# Side-chain replacements in an antibody against a pentatricopeptide repeat protein

A helical surface that mixes acidic and basic side chains with aromatic and aliphatic patches poses a chemical problem: a binder must cover the nonpolar parts without burying charges unpaired. Here that surface belonged to the pentatricopeptide repeat-containing protein At5g48910-like of *Syzygium oleosum*, and the binder was an antibody Fv. Every structure was modelled, and every outcome was predicted from a modelled interface rather than measured.

Target: MALAENDDDTTKLEALALFREMVRGGHVEPNGFTFPPVLKACARLGMVKEGRQVHGMVAKCGLDGDEFVLSNLVRMYVLCGVMEDAYVLFDERIVRSGGVGKKMNLRRQEGDVVLWNVMVDGYVRMGDLRAARELFNKMPQRSVVSWNG

Starting design: VH: EVQLQESGPSLVKPSQTLSLTCSVTGDSITFGYLSWIRKFPGNKLEYMGYINFRGRTSYHPSLKSRISITRDTSKNQYYLQLNSVTTEDTATYYCASISFPVWGAGTTVTVSS VL: DIVLTQSPATLSVTPGDSVSLSCRASQSVDASLHWYQQKSHESPRLLIKYVAGLVSGIPSRFSGSGSGTDFTLSINSVETEDFGMYFCQQRDARRSTFGGGTKLEIK

Predicted structure:
């Protein structure tokens, strides 16, 4: 009856099994509900190599623009400590493709707020409080007005 | 739409410092990451390095002793300096976003006496 | 550093042919493998991101595949505007490398 360390090993093995089932035979079509559990497992266990492989599958399926999948990808990179990989995705979505100040549907706006918060929390977690503050101050939804859209 | 444009001298003498500017329009560089890439006459691309929105840099190890990437957010510009150039530094120089979907048009620099 | 070896260096084809361009990495590259086209006197243009993700606006005749160390860019029925240089890129967020390129030219 293993308690702490055996639970981590068991969870890691379950995450690997889920990942292997997704890729093994090609019999299961991955979708926007399939990737997030695997990405969450990779994030919790620090499995960045596996997380990057899942990222490739997300891109192949054309789901890298899906709000739920994207937020889990960014969170996976942040929790694995690879802030630059997380920033590339953030830059593609928010900073370079013009999410700031654009009128968007409510689901997109909610997803963007999540991404901003994940990035800020990531920089705080890494001890880069200056980056976190600068990014927080740029955040477009700091005012209540952004919620009316 | 974000646009990048390189500018600087087209001819530099050996042992001098190559200085290039990347001017950015369509967005502020305050939160930008920017990379410099060069293409040699044999069509080989070399990633030179980047600068993040905090001004921190990362350079290709082969260039680390000679390269400096900086920025000026008030001018919305990035800069490349490459010291002690030789004829082997003859190339077309590009600035590009960190995610690489946006590239400048490139500027060709010849190093010759 | 990860070395990306592209082959062949030059590929001569007739418009309408289907072709495959190879990119082999010196060590495993997960999803961070991308493909660019560069025509004469133009800047590189991103075609494929993350191995197989077709970039918006790129014709569907372009596709990417591969994993681990072996990656392929495929062009079904080459058109005259497709001639030029093709580069693969791996991107570790801390550094990046490019392959040596494949020149696609008319036979």
């Amino acid at each position: 009856m293993a308690l702490a360390e055996n639970d981590d090993d068991t969870t890691k093995l379950e995450a690997l099994a889920l990942f292997r089932e997704m890729v093994r035979g090609g019999h299961v079509e991955p979708n926007g509900f399939t990737f997030p559990p695997v990405l969450k497992a990779c994030a919790r266990l620090g499995m960045v190599k596996e997380g990057r492989q899942v990222h490739g599958m997300v891109a192949k399926c054309g789901l890298d623009g899906d709000e739920f999948v994207l937020s889990n990808l960014v969170r996976m990179y942040v929790l694995c400590g690879v802030m630059e990989d997380a920033y590339v995705l953030f830059d593609e979505r928010i900073v370079r493709s013009g999410g700031v100040g654009k009128k968007m549907n409510l689901r997109r706006q909610e997803g963007d707020v999540v991404l901003w918060n994940v990035m800020v929390d990531g920089y705080v977690r890494m001890g880069d409080l200056r980056a976190a503050r600068e990014l927080f101050n740029k955040m477009p939804q700091r005012s209540v007005v952004s919620w009316n859209g | 739409e974000v646009q990048l444009q390189e500018s600087g001298p087209s001819l530099v003498k050996p042992s001098q410092t190559l200085s290039l500017t990347c001017s950015v329009t369509g967005d502020s560089i305050t939160f930008g990451y920017l990379s410099w890439i060069r293409k040699f006459p044999g069509n080989k691309l070399e990633y030179m390095g980047y600068i993040n929105f905090r001004g921190r840099t990362s350079y290709h190890p082969s260039l680390k002793s000679r390269i400096s990437i900086t920025r000026d957010t008030s001018k919305n510009q990035y800069y490349l300096q490459l010291n002690s150039v030789t004829t082997e530094d003859t190339a077309t120089y590009y600035c590009a976003s960190i995610s690489f979907p946006v590239w400048g048009a490139g500027t060709t620099v010849t190093v010759s006496s | 550093d990860i070395v990306l070896t592209q082959s062949p260096a030059t590929l001569s084809v007739t418009p309408g042919d289907s072709v495959s361009l190879s990119c082999r990495a010196s060590q495993s590259v997960d999803a961070s493998l991308h493909w660019y086209q560069q025509k004469s006197h133009e800047s590189p243009r991103l075609l494929i991101k993350y191995v197989a993700g077709l970039v918006s606006g790129i014709p569907s005749r372009f596709s990417g595949s591969g994993s681990g160390t072996d990656f392929t860019l495929s062009i079904n029925s080459v058109e005259t505007e497709d001639f030029g240089m093709y580069f693969c890129q791996q991107r570790d967020a801390r550094r990046s490398t490019f392959g040596g390129g494949t020149k696609l030219e008319i036979k």

Numbering is sequential along each chain. Each mutant was compared with its parent, the best design up to that point.

## Heavy-chain Ile98 to Leu, light-chain Tyr50 to Leu

Predicted affinity following these replacements turned out lower. In the parent, heavy-chain Ile98 (CDR-H3) rested on target Val88, and light-chain Tyr50 (CDR-L2) on target His55 and Ala59. The mutant could not be placed reliably, but since leucine is also hydrophobic, shape may have mattered at either position.

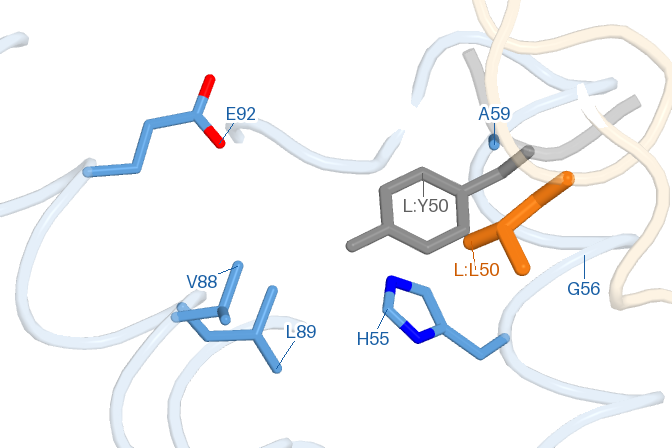
Light-chain Tyr50 (gray) to Leu (orange), with target residues including His55 and Ala59 in blue. In every panel, a dashed line is a polar contact in that particular model; only those that persist from model to model count as bonds in the text.

## Heavy-chain Tyr33 to Pro, light-chain Ala93 to Glu

Against the parent, this mutant lost on predicted affinity. Heavy-chain Tyr33 (CDR-H1) had hydrogen-bonded to target Glu84 and Tyr123 and leaned on Tyr87, while light-chain Ala93 (CDR-L3) touched target Glu84 and Asp85. The new pose was uncertain, but losing the phenol and placing an acid beside acids were both plausible costs.

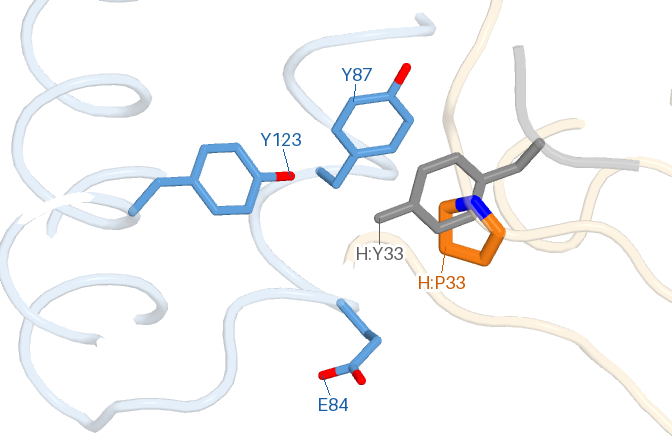
Heavy-chain Tyr33 to Pro, with target Glu84, Tyr87 and Tyr123.

## Heavy-chain Tyr50 to Ser, light-chain Gly53 to Ile

In this mutant, modelled recognition of the target was far poorer. Heavy-chain Tyr50 (CDR-H2) had only grazed target Glu84, as light-chain Gly53 (CDR-L2) had target Ala59. These slight contacts did not explain so large a loss, and no dependable pose emerged.

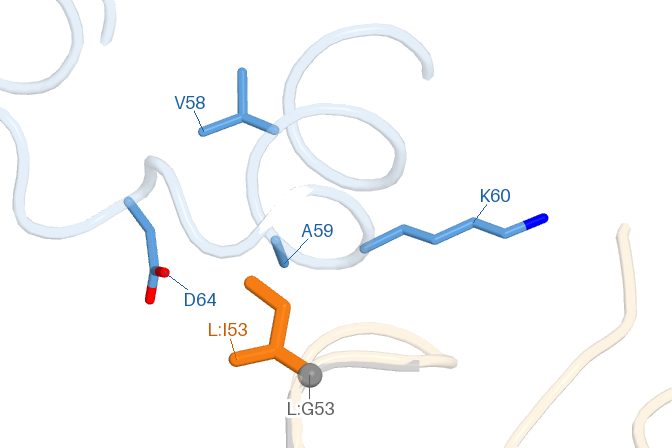
Light-chain Gly53 to Ile, overlaid on the parent's pose near target Ala59 and Lys60.

## Heavy-chain Phe53 to Gly, light-chain Ala31 to Tyr

Introducing this pair gave a decline in predicted binding. Heavy-chain Phe53 (CDR-H2) had nestled against target Tyr87, Tyr123 and Ala131, and light-chain Ala31 (CDR-L1) had brushed target Arg52, His55 and Gly56. Glycine may have left a cavity, or tyrosine caused crowding, though the geometry remained unresolved.

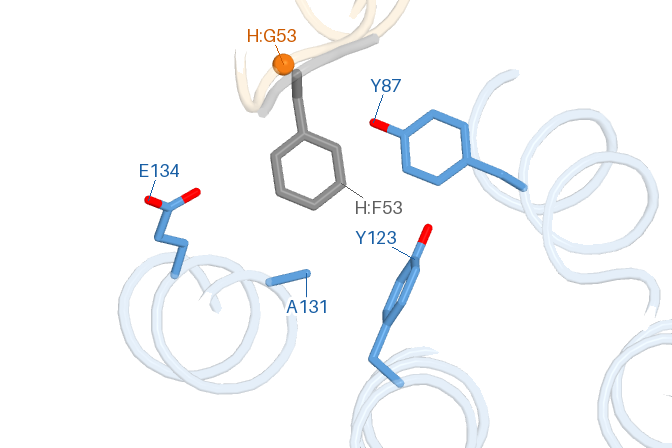
Heavy-chain Phe53 to Gly, overlaid on the parent's pose near target Tyr87, Tyr123 and Ala131.

## Heavy-chain Phe31 to Asn, light-chain Gly53 to Asn

Checked in silico, this mutant looked like a severe downgrade. Heavy-chain Phe31 (CDR-H1) had covered target Glu134, Leu135 and Lys138, with a backbone hydrogen bond to target Tyr87. No reliable pose was found. Asparagine may have packed less well, but both large losses so far had also replaced light-chain Gly53, which may have needed glycine's smallness or flexibility.

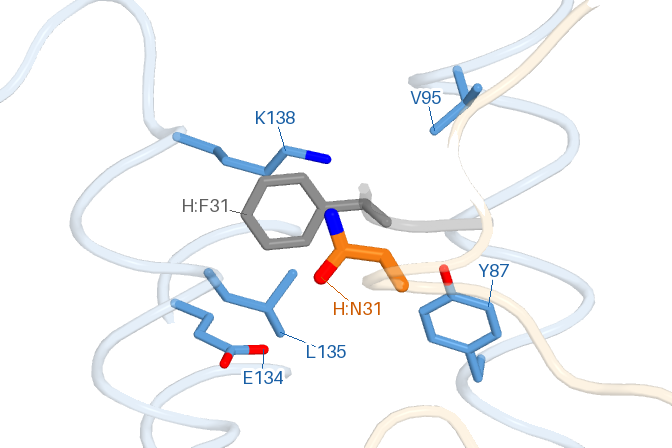
Heavy-chain Phe31 to Asn, with target Tyr87, Glu134, Leu135 and Lys138.

## Heavy-chain Ser99 to Leu

Computed affinity after this replacement came out lower. Heavy-chain Ser99 (CDR-H3) had lain against target Glu92. Leucine's position was uncertain, but a bulky hydrocarbon plausibly suited that acidic neighbour less than a small hydroxyl did.

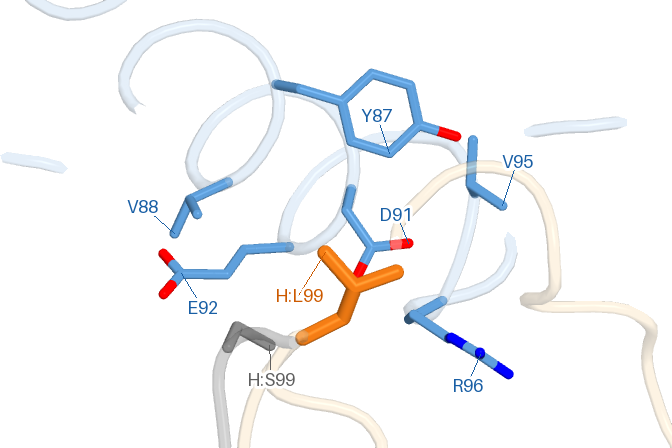
Heavy-chain Ser99 to Leu, overlaid on the parent's pose near target Val88, Asp91 and Glu92.

## Heavy-chain Tyr33 to Arg

This mutant lost to the parent on predicted affinity. Arginine could in principle pair with target Glu84, but no trustworthy pose supported that. As with proline, the loss suggested a need for tyrosine's combination of ring packing and hydrogen bonding.

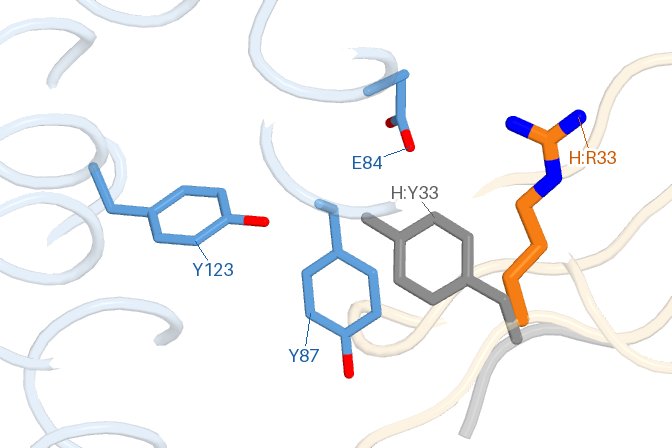
Heavy-chain Tyr33 to Arg, overlaid on the parent's pose near target Glu84, Tyr87 and Tyr123.

## Heavy-chain Phe53 to Ile

With isoleucine here, predicted recognition was poorer than in the parent. Although the new contacts could not be established, hydrophobicity alone seemed insufficient: a flat ring probably fitted target Tyr87 and Tyr123 better than a branched chain.

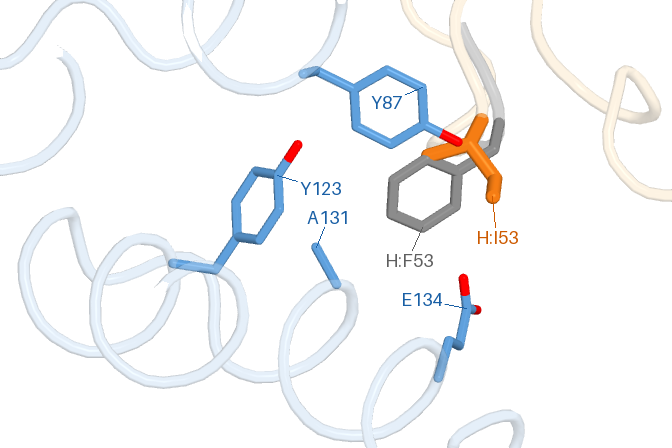
Heavy-chain Phe53 to Ile, overlaid on the parent's pose near target Tyr87 and Tyr123.

## Heavy-chain Phe53 to Arg and Ile98 to Gln

Making both replacements brought a decline in modelled binding. Each put a polar group where a hydrocarbon had met the target, at its paired tyrosines and at Val88 respectively. Lost nonpolar packing was a likely cause, though the pose was undetermined and the two effects inseparable.

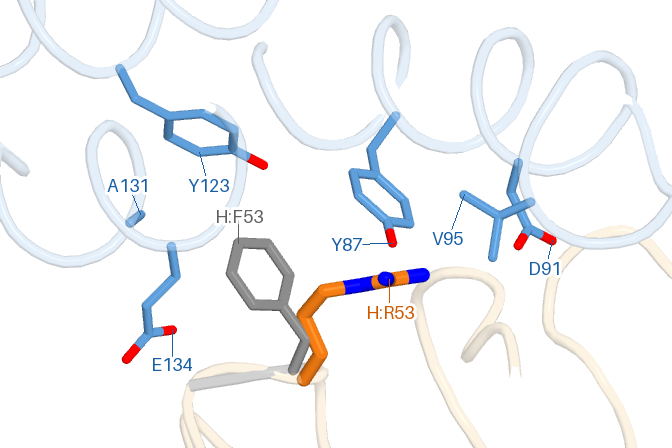
Heavy-chain Phe53 to Arg, overlaid on the parent's pose near target Tyr87, Tyr123 and Glu134.

## Heavy-chain Phe100 to Arg, light-chain Asp30 to Glu

In silico, this pair looked like a large upgrade, and the mutant became the parent. Heavy-chain Phe100 (CDR-H3) had lacked a stable partner, whereas arginine formed a salt bridge with target Asp91 and touched Val95. Light-chain residue 30 (CDR-L1) kept target Lys49 and exchanged Arg52 for Gln53. The pose shifted, moving heavy-chain Ser99 from target Glu92 to Val88 and drawing heavy-chain Phe53 off target Tyr87. The new charge pair was an attractive explanation, but neither replacement was tested alone.

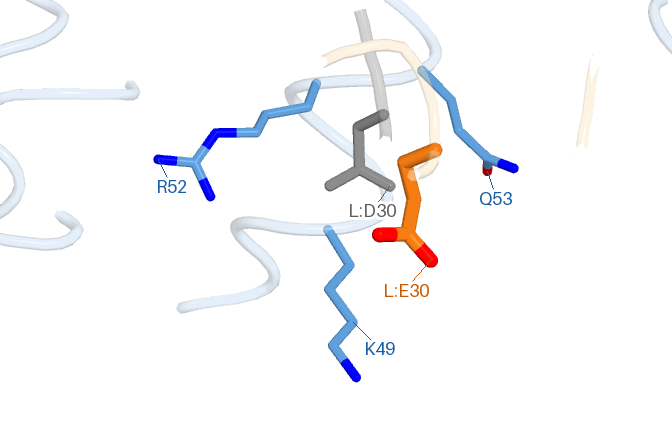
Light-chain Asp30 to Glu, with target Lys49, Arg52 and Gln53.

## Heavy-chain Arg54 to Ser

Predicted affinity following this replacement turned out higher, and serine was carried forward. In the parent, this CDR-H2 arginine had hydrogen-bonded to the backbone of target Met126. Serine instead bonded to target Asp128 and fitted against Arg130 and Ala131. As the pose shifted, heavy-chain Tyr33 and Asn52 gained hydrogen bonds to target Tyr123 and Asp128 respectively, and heavy-chain Phe53 regained target Tyr87. Removing a long cation near target Arg130 may have let the loop settle.

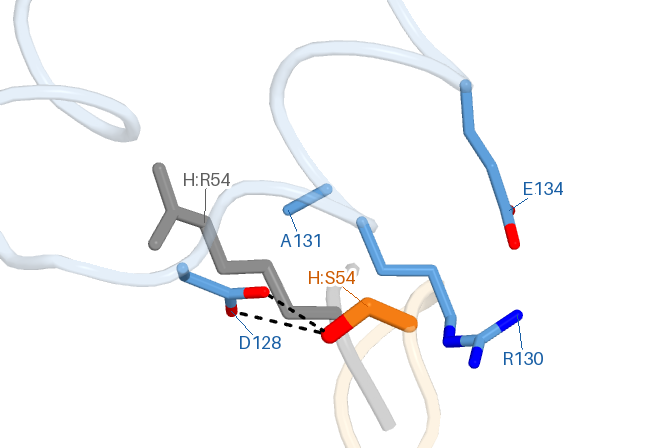
Heavy-chain Arg54 to Ser, with the parent overlaid on the new pose near target Asp128, Arg130 and Ala131.

## Heavy-chain Tyr33 to Glu and Arg56 to Met

Against the parent, this mutant lost heavily on computed affinity. The tyrosine had engaged target Glu84, Tyr87 and Tyr123, while the arginine (CDR-H2) had bonded to the backbone of target Gly127 and lain against Asp128. Neither new residue held a lasting contact. Glutamate was probably repelled by target Glu84, and methionine lacked arginine's hydrogen-bond donors.

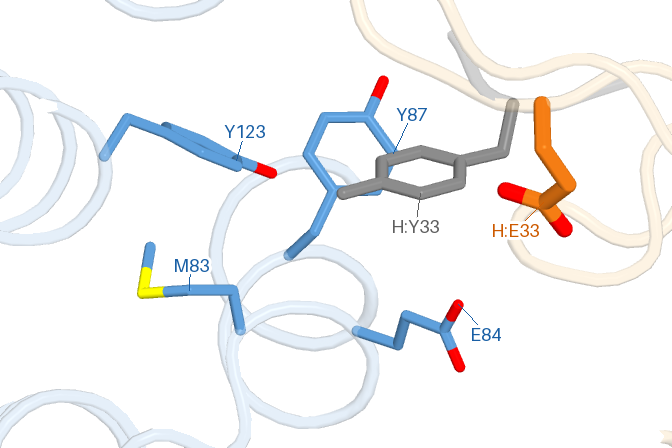
Heavy-chain Tyr33 to Glu, with target Glu84, Tyr87 and Tyr123.

## Heavy-chain Phe31 to Ile, light-chain Val51 to Ala

Predicted recognition improved over the parent, and both replacements were kept. Heavy-chain Phe31 by then only skimmed target Tyr87 and Lys138. Isoleucine made no persistent contact, nor did either residue at light-chain position 51 (CDR-L2). The benefit therefore seemed indirect: heavy-chain Asp27 gained a salt bridge to target Lys138, and heavy-chain Ile29 took over from Gly32 a backbone hydrogen bond to target Tyr87, although heavy-chain Arg71 lost its bridge to target Glu134.

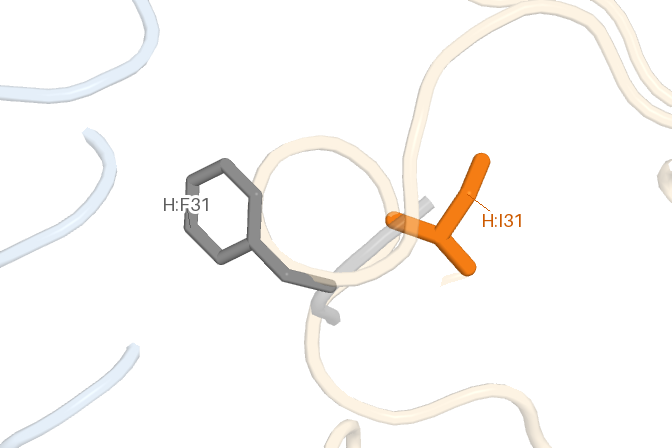
Heavy-chain Phe31 to Ile, with the parent overlaid on the new pose and no target residue close enough to draw.

## Heavy-chain Arg100 to Tyr, light-chain Ser32 to Thr

Checked computationally, this pair looked about neutral, so the parent stayed. Tyrosine still touched target Arg96 but lost arginine's backbone hydrogen bond to it and the salt bridge to target Asp91. Light-chain residue 32 (CDR-L1) grazed target Arg52 either way. Relief of repulsion from target Arg96, and a new bridge from light-chain Arg94 to target Glu84, may have compensated.

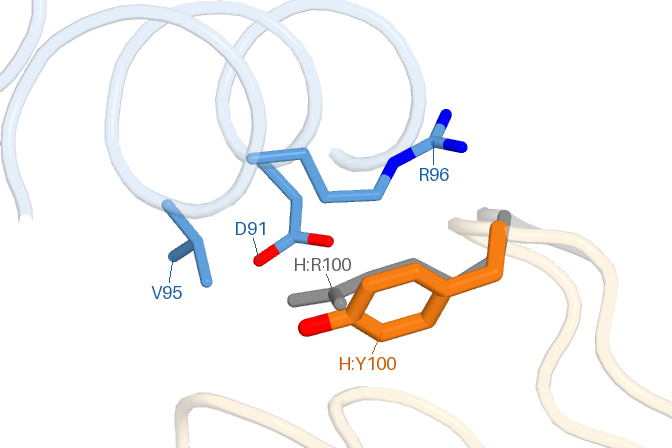
Heavy-chain Arg100 to Tyr, with target Asp91, Val95 and Arg96.

## Heavy-chain Asp27 to Ser, light-chain Arg91 to His

Introducing these replacements gave no clear shift in predicted binding, and neither was kept. Serine (CDR-H1) forfeited the salt bridge to target Lys138. Histidine (CDR-L3) hydrogen-bonded to target Arg52, whereas arginine had merely brushed target Asp85 and Val88. Loss and gain may have cancelled.

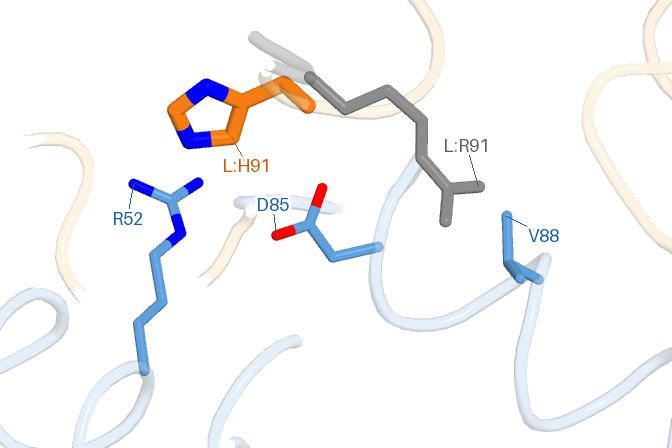
Light-chain Arg91 to His, with target Arg52, Asp85 and Val88.

## Heavy-chain Ser54 to Ala, light-chain Ala52 to Val

Predicted affinity following this pair was essentially unchanged, and the parent was retained. Alanine exchanged serine's hydrogen bond to target Asp128 for a backbone bond to target Arg130, suggesting that smallness mattered more than the hydroxyl. Valine (CDR-L2) kept target Lys60 and added Ala59, without evident benefit.

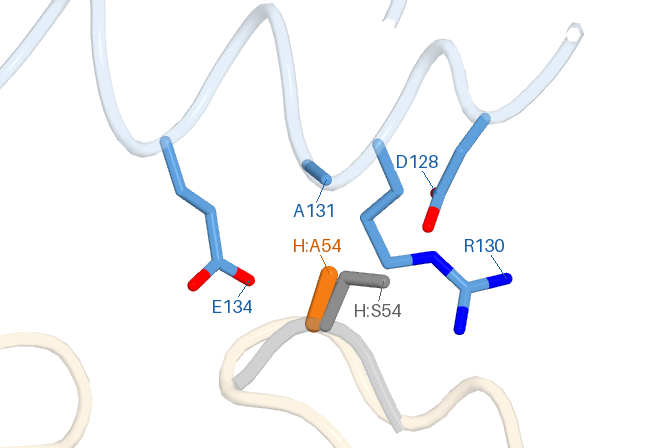
Heavy-chain Ser54 to Ala, with target Asp128, Arg130 and Ala131.

## The final design and the target's preferences

The best design carried heavy-chain Phe31 to Ile, Arg54 to Ser and Phe100 to Arg, with light-chain Asp30 to Glu and Val51 to Ala. Its predicted binding was far better than the starting design's.

Final design: VH: EVQLQESGPSLVKPSQTLSLTCSVTGDSITIGYLSWIRKFPGNKLEYMGYINFSGRTSYHPSLKSRISITRDTSKNQYYLQLNSVTTEDTATYYCASISRPVWGAGTTVTVSS VL: DIVLTQSPATLSVTPGDSVSLSCRASQSVEASLHWYQQKSHESPRLLIKYAAGLVSGIPSRFSGSGSGTDFTLSINSVETEDFGMYFCQQRDARRSTFGGGTKLEIK

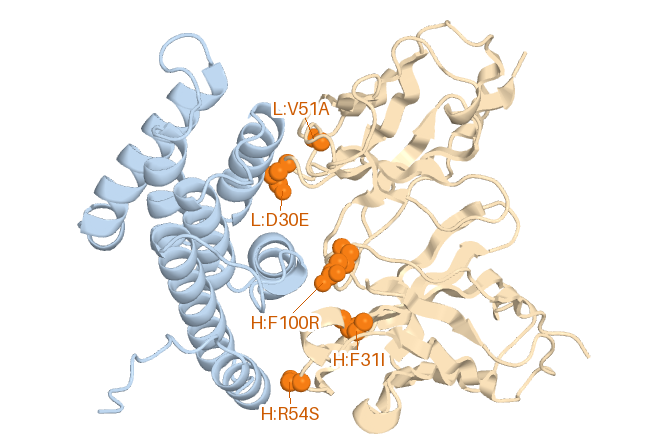
The final complex, with the target pale blue, the binder pale orange and the replaced side chains as orange spheres.

The predictions favoured an aromatic centre, heavy-chain Tyr33 and Phe53, against target Tyr87 and Tyr123, with a small residue at heavy-chain position 54. Around it, complementary charges paired heavy-chain Asp27, Arg56 and Arg100 with target Lys138, Asp128 and Asp91 respectively, although the first and last could be exchanged in double mutants without clear cost. Light-chain Glu30, Lys49, Tyr50 and Ala52 completed the interface, with the lysine bridging to target Asp64 and Glu92.

The predictions disfavoured replacing either central ring, and, in the heavy chain, arginine at position 54 or leucine at 99. Less certainly, because only paired replacements tested them, they favoured keeping light-chain Gly53 and Tyr50 and heavy-chain Tyr50, Arg56 and Ile98, and avoiding new acids beside target Glu84.